The target was a 2-oxoacid:acceptor oxidoreductase from unclassified Syntrophobacterales, possibly just one domain of it: MGGNRGEILINEQFCKGCGFCVEFCPKDCLIIGNKLNTEGYQLPNFINEENCTACTICGRMCPESAIEVYKYISS

The starting binder was an antibody Fv: VH: EVKLVESGGGLVQPGGSLTLSCATSGFTISNSFMYWVRQTPEKRLEWVAYIIGGGSYIYYSDAVKGRFTISRDNAKNTLFLQMSRLKSEDTAVYYCARFKIKEGFYWGQGTSVTVSS VL: DVVMTQTPLSLPVSLGDQASISCRSSQSLLLDGDYNVLHWYLQKPGQSPKLLIYKASNRASGVPDRFSGSGSGTDFTLKISRVEAEDLGVYFCSQMVGPASSTFGGGTKLEIK

The site combined a hydrophobic helical patch on the target (Phe20, Phe24, Ile57) with Glu23 and nearby loops carrying Lys16, Cys18, Pro26, Lys27, Cys55, Pro63 and Glu64. Numbering runs sequentially along each chain, and binder residues are labelled heavy or light. All structures and outcomes were computed, and none was measured experimentally.

## Mutant 1: heavy I101L, light V97I

Heavy Ile101, in CDR-H3, packed against target Glu23 and Phe24 and hydrogen-bonded to Glu23 through its backbone. Light Val97, in CDR-L3, had no steady contact. With these substitutions, the binder was predicted to bind about as tightly as the starting design, which was retained.

Heavy Leu101 preserved those contacts, as might be expected of an isomer, and light Ile97 only grazed target Met61.

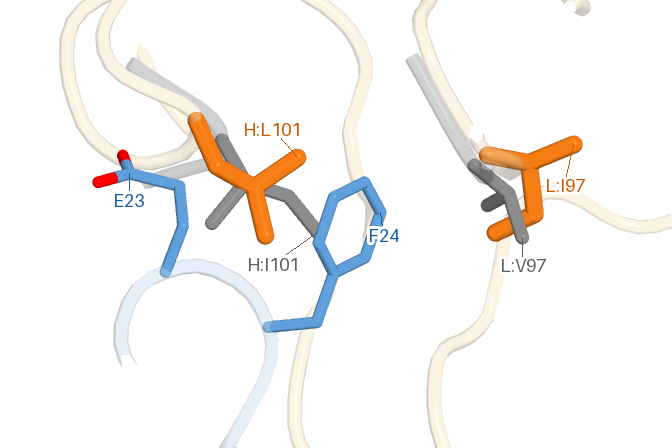
Heavy I101L and light V97I with target Glu23 and Phe24; old side chains are gray, new ones orange and target residues blue. Throughout, dashed lines are the polar contacts of just the one model drawn; only those that persist from model to model count as bonds in the text.

## Mutant 2: heavy G53I, I101M

Heavy Gly53, in CDR-H2, brushed target Gly17 and Cys18, while heavy Ile101 lay against Glu23 and Phe24. Relative to the starting design, the pair hardly altered the predicted association and was not kept.

Heavy Met101 made the same contacts. Heavy Ile53 reached target Gly19 and Ile32, heavy Ser56 hydrogen-bonded to the target's Lys16 backbone, and heavy Tyr59 met Phe20. Extra contacts alone were evidently not enough.

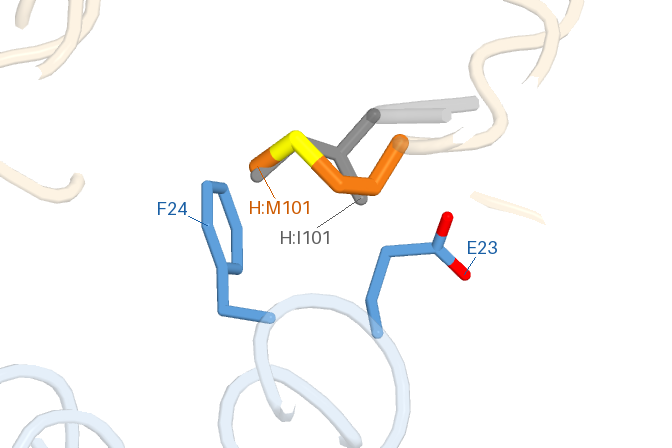
Heavy I101M with target Glu23 and Phe24.

## Mutant 3: heavy F33A, I101T, light L31M

Heavy Phe33, in CDR-H1, covered target Gly19, Phe20 and Glu23. Heavy Ile101 touched Glu23 and Phe24, and light Leu31, in CDR-L1, touched Ile57. Predicted affinity went down, and the mutant was dropped.

No reliable pose emerged. Alanine and threonine both offer less nonpolar surface to the helix, a plausible cause, though the three substitutions could not be separated.

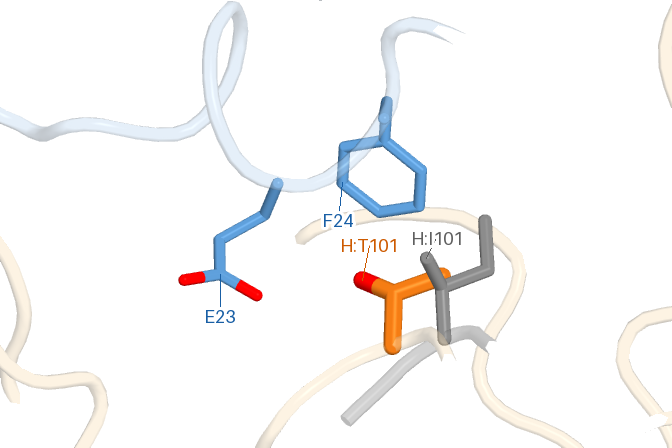
Heavy I101T with target Glu23 and Phe24.

## Mutant 4: heavy F33G, light D34E

Heavy Phe33 again lost its ring over target Gly19, Phe20 and Glu23. Light Asp34, in CDR-L1, had packed against target Pro26 and formed a salt bridge with Lys27. The binder's modelled hold was weaker, so neither substitution stayed.

The pose was uncertain. Glutamate preserves the charge whereas glycine removes a whole side chain, making heavy position 33 the likelier culprit.

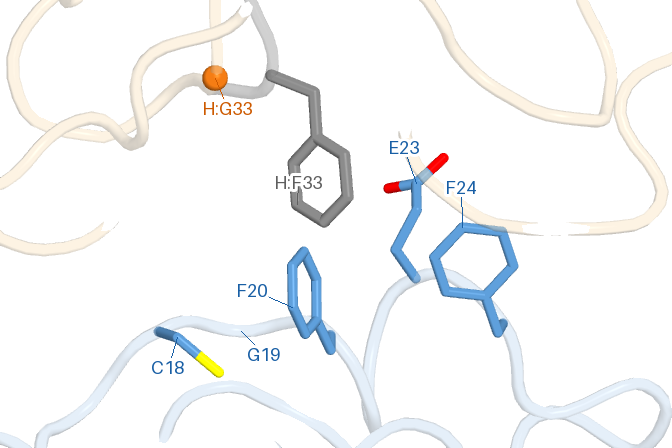
Heavy F33G, overlaid on the earlier pose, with target Cys18, Gly19, Phe20, Glu23 and Phe24.

## Mutant 5: heavy F99Y, I101V

Both old residues, heavy Phe99 and Ile101 in CDR-H3, leaned on target Phe24, with the latter also engaging Glu23. The interface was predicted to bind about the same, and the starting design remained the best so far.

Heavy Val101 held its contacts, consistent with a backbone hydrogen bond that tolerates several aliphatic side chains. Heavy Tyr99 left target Phe24 and just skimmed Glu23, with no evident net cost.

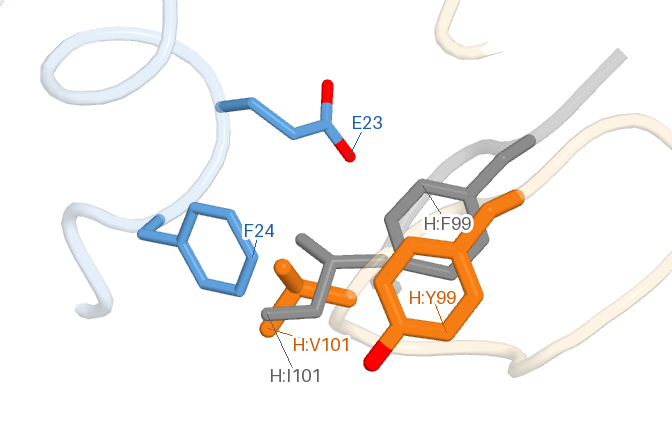
Heavy I101V and F99Y with target Glu23 and Phe24.

## Mutant 6: heavy F99L, light Y35G

Heavy Phe99 contacted target Phe24, and light Tyr35, in CDR-L1, rested on Pro26. The calculation made this binder likely looser than the best design so far, and it was discarded.

It could not be placed confidently. Aromatic rings pack well against phenylalanine and proline, so removing both probably left that patch poorly covered.

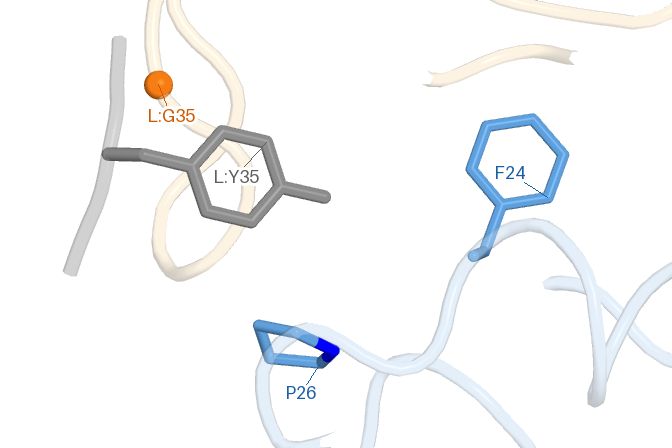
Light Y35G with target Phe24 and Pro26.

## Mutant 7: heavy S30K, K102P, light D34Y

Heavy Ser30, in CDR-H1, had no steady contact. Heavy Lys102, in CDR-H3, formed a salt bridge with target Asp28, and light Asp34 formed one with Lys27 while touching Pro26. With these substitutions, the binder appeared in the model to bind less tightly, and was set aside.

There was no dependable pose to inspect. Both salt bridges were removed, and proline may have distorted CDR-H3, but no single substitution could be blamed.

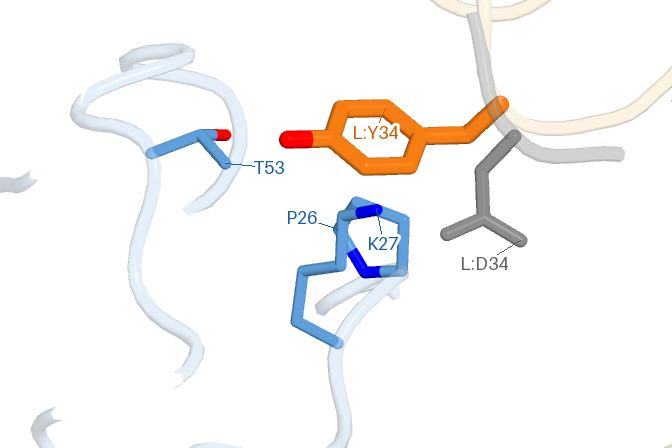
Light D34Y, overlaid on the earlier pose, with target Pro26, Lys27 and Thr53.

## Mutant 8: heavy I52Y, Y57D

In CDR-H2, heavy Ile52 packed against target Phe20. Heavy Tyr57 spanned target Lys16, Cys18, Pro63 and Glu64, hydrogen-bonding to the last. Relative to the best design so far, the pair weakened the predicted association and was rejected.

The pose was again unresolved. Aspartate would give up broad ring packing and put a negative charge near target Glu64, while heavy Tyr52 may have been too bulky.

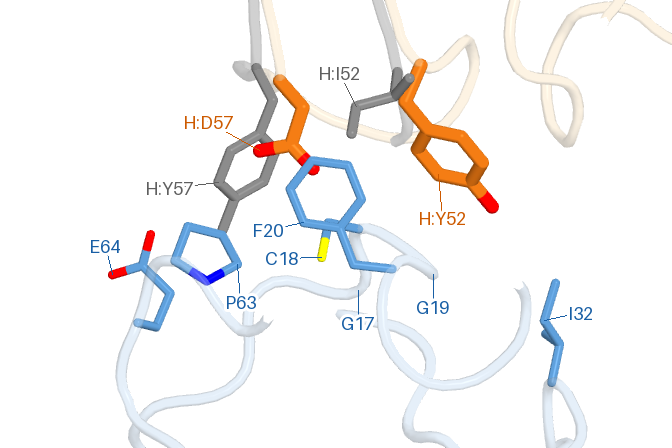
Heavy I52Y and Y57D, overlaid on the earlier pose, with target Cys18, Phe20, Pro63 and Glu64.

## Mutant 9: heavy I101L, light D32G, D34Y

Heavy Ile101 touched target Glu23 and Phe24. In CDR-L1, light Asp32 sat against target Cys55 and Ile57, and light Asp34 against Pro26 and Lys27. Predicted affinity went up, and all three substitutions were carried forward.

Light Tyr34 traded the salt bridge for packing on target Pro26, Lys27 and Cys55 and a hydrogen bond to Thr53. Light Gly32 only skimmed target Cys55, Ile57 and Arg60, and heavy Leu101 kept the old contacts. Since I101L had appeared in a neutral mutant, the light pair probably mattered most, replacing carboxylates beside a largely nonpolar surface. D34Y had also been in mutant 7, so its companions evidently mattered.

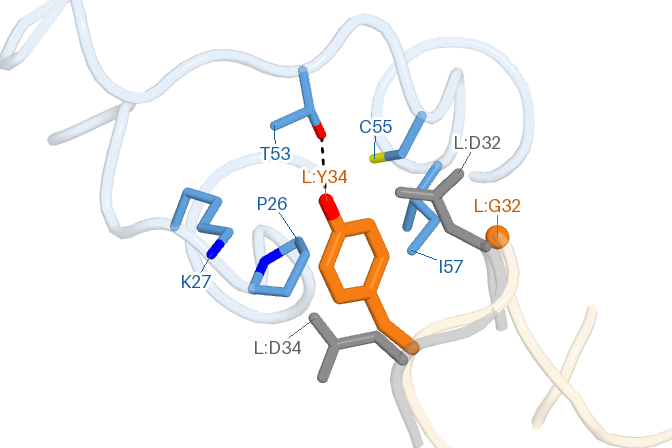
Light D34Y and D32G with target Pro26, Lys27, Thr53, Cys55 and Ile57.

## Mutant 10: heavy I52A, light Y34G

Heavy Ile52 now touched target Cys18 and Phe20, while light Tyr34 engaged Pro26, Lys27, Thr53 and Cys55. The predicted hold was far weaker, and mutant 9 remained the best design so far.

No trustworthy pose was found. Trimming both side chains presumably stripped packing from two separate parts of the site.

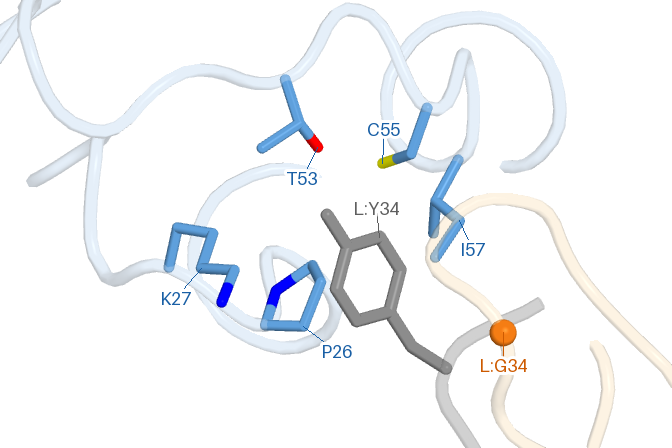
Light Y34G with target Pro26, Lys27, Thr53, Cys55 and Ile57.

## Mutant 11: heavy Y50M, G53N

In CDR-H2, heavy Tyr50 had no steady contact, and heavy Gly53 lightly touched target Gly17 and Cys18. The interface was computed to bind better, making this the best design so far.

Heavy Met50 packed against target Phe20, perhaps because a flexible chain could settle where a rigid ring could not. Heavy Asn53 touched target Gly17 and hydrogen-bonded to its backbone. Either could have contributed.

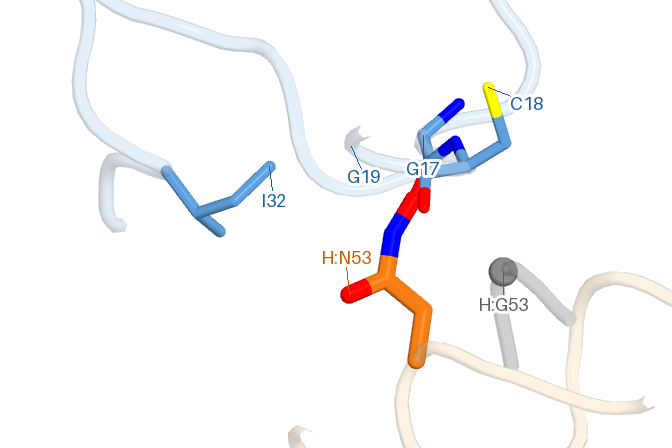
Heavy G53N with target Gly17, Cys18, Gly19 and Ile32.

## Mutant 12: heavy Y59I, light L30W, G32M

Heavy Tyr59, in CDR-H2, made no steady contact. In CDR-L1, light Leu30 grazed target Arg60, and light Gly32 grazed Cys55 and Ile57. The binder was modelled as likely looser than mutant 11, which was retained.

Neither heavy Ile59 nor light Trp30 engaged the target steadily. Light Met32 packed against target Ile57 and Arg60, and heavy Asn53 gained a hydrogen bond to the Lys16 backbone. These contacts did not explain the decline.

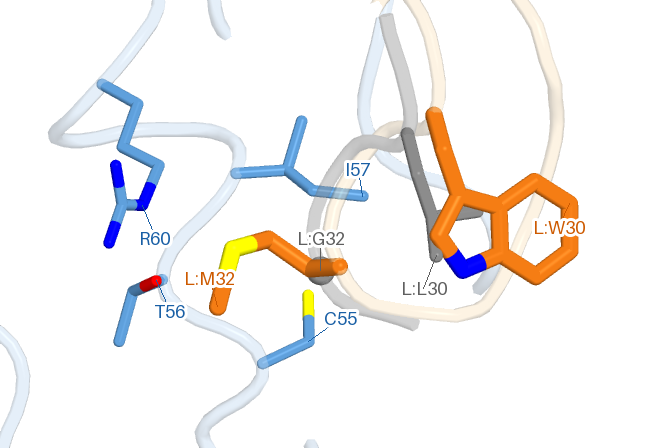
Light G32M and L30W with target Cys55, Thr56, Ile57 and Arg60.

## Mutant 13: heavy N53G, Y59M

Heavy Asn53, hydrogen-bonded to the target's Gly17 backbone, reverted to glycine, and the non-contacting heavy Tyr59 became methionine. With this pair, the binder was predicted to bind more tightly, and it became the best design so far.

Heavy Met59 reached target Pro63, while heavy Gly53 had no steady contact. Light Val97 gained packing against target Arg60, though heavy Ser56 lost Tyr41 and light Tyr34 lost Ile57. The asparagine's hydrogen bond was apparently dispensable, and methionine may have supplied nonpolar reach that tyrosine and isoleucine had not.

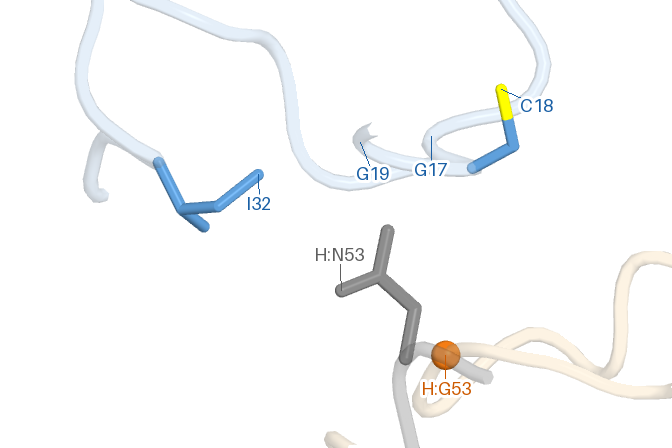
Heavy N53G with target Gly17, Cys18, Gly19 and Ile32.

## Mutant 14: heavy F33Y, light P99S

Heavy Phe33 packed against target Phe20 and Glu23, and light Pro99, in CDR-L3, against Phe20, Met61 and Pro63. Relative to mutant 13, the pair greatly weakened the predicted association and was dropped.

Heavy Tyr33 kept its packing and hydrogen-bonded to the target's Gly19 backbone, but light Ser99 retained only Pro63. Light Leu31 gained target Met61, while light Met96 lost Phe24 and light Val97 lost its backbone hydrogen bond to Arg60. Losses across CDR-L3 suggested that proline had shaped the loop as well as packing.

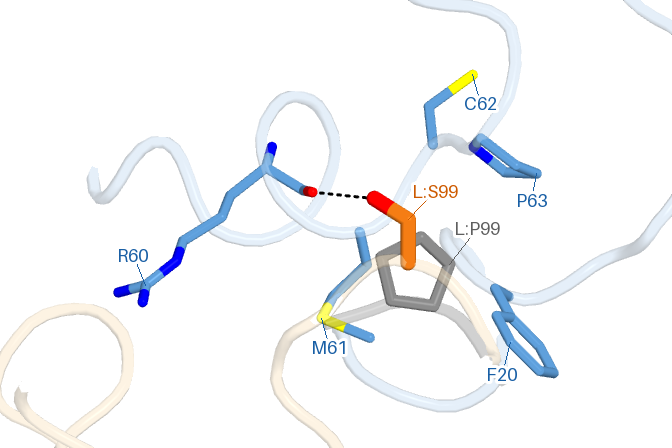
Light P99S with target Phe20, Arg60, Met61, Cys62 and Pro63.

## Mutant 15: heavy F33M, light L31R

Heavy Phe33 lay on target Phe20 and Glu23, and light Leu31 on Phe24, Ile57 and Arg60. Predicted affinity fell sharply, and neither substitution was kept.

Heavy Met33 touched target Phe20 and Phe24, and heavy Ile52 picked up Phe20. Light Arg31 kept only target Ile57, light Val37 lost Phe24, and light Val97 lost its hold on Arg60. A positive charge in a hydrophobic patch beside target Arg60 was a likely problem, though F33M may have contributed.

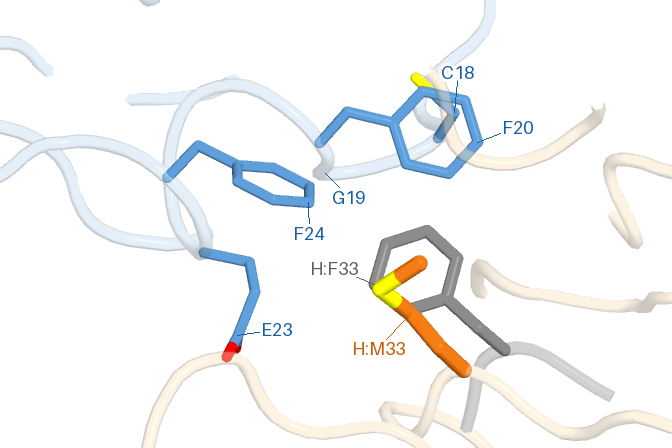
Heavy F33M with target Cys18, Gly19, Phe20, Glu23 and Phe24.

## The final design

Mutant 13 was best overall, with a confidently modelled interface and far stronger predicted binding than the start. It carried heavy Y50M, Y59M and I101L, and light D32G and D34Y.

Its sequence was: VH: EVKLVESGGGLVQPGGSLTLSCATSGFTISNSFMYWVRQTPEKRLEWVAMIIGGGSYIMYSDAVKGRFTISRDNAKNTLFLQMSRLKSEDTAVYYCARFKLKEGFYWGQGTSVTVSS VL: DVVMTQTPLSLPVSLGDQASISCRSSQSLLLGGYYNVLHWYLQKPGQSPKLLIYKASNRASGVPDRFSGSGSGTDFTLKISRVEAEDLGVYFCSQMVGPASSTFGGGTKLEIK

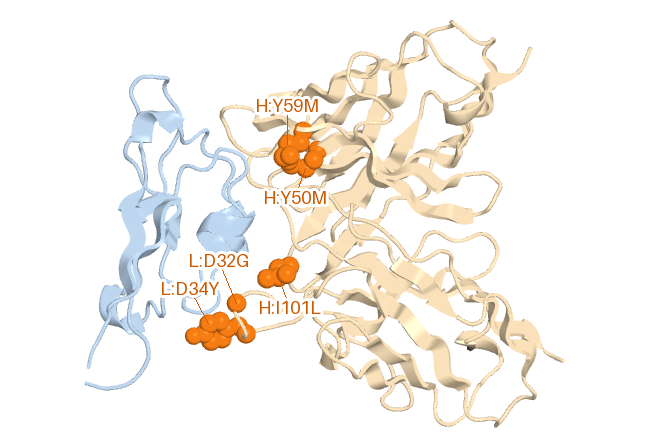
The final complex, with the target pale blue, the binder pale orange and side chains differing from the start as orange spheres.

## What this target wants

The predictions favored nonpolar coverage of target Phe20 (heavy Phe33 and Met50, light Pro99) and Phe24 (heavy Phe99 and Leu101, light Leu31 and Tyr35). Heavy position 101 accepted isoleucine, leucine, methionine or valine, each preserving the backbone hydrogen bond to target Glu23. Around that core, they favored tyrosines that both pack and hydrogen-bond: heavy Tyr57 at target Glu64 and light Tyr34 at Thr53. Methionine at heavy 59, reaching target Pro63, and glycine at light 32 completed the preferred set.

They disfavored mutants that replaced heavy Phe33 or light Pro99, shrank the contacting tyrosines or heavy Ile52, or put charge at light 31 or heavy 57. Every substitution came with others, so these are inferences, but well-fitted hydrophobic packing generally seemed to count for more than added hydrogen bonds.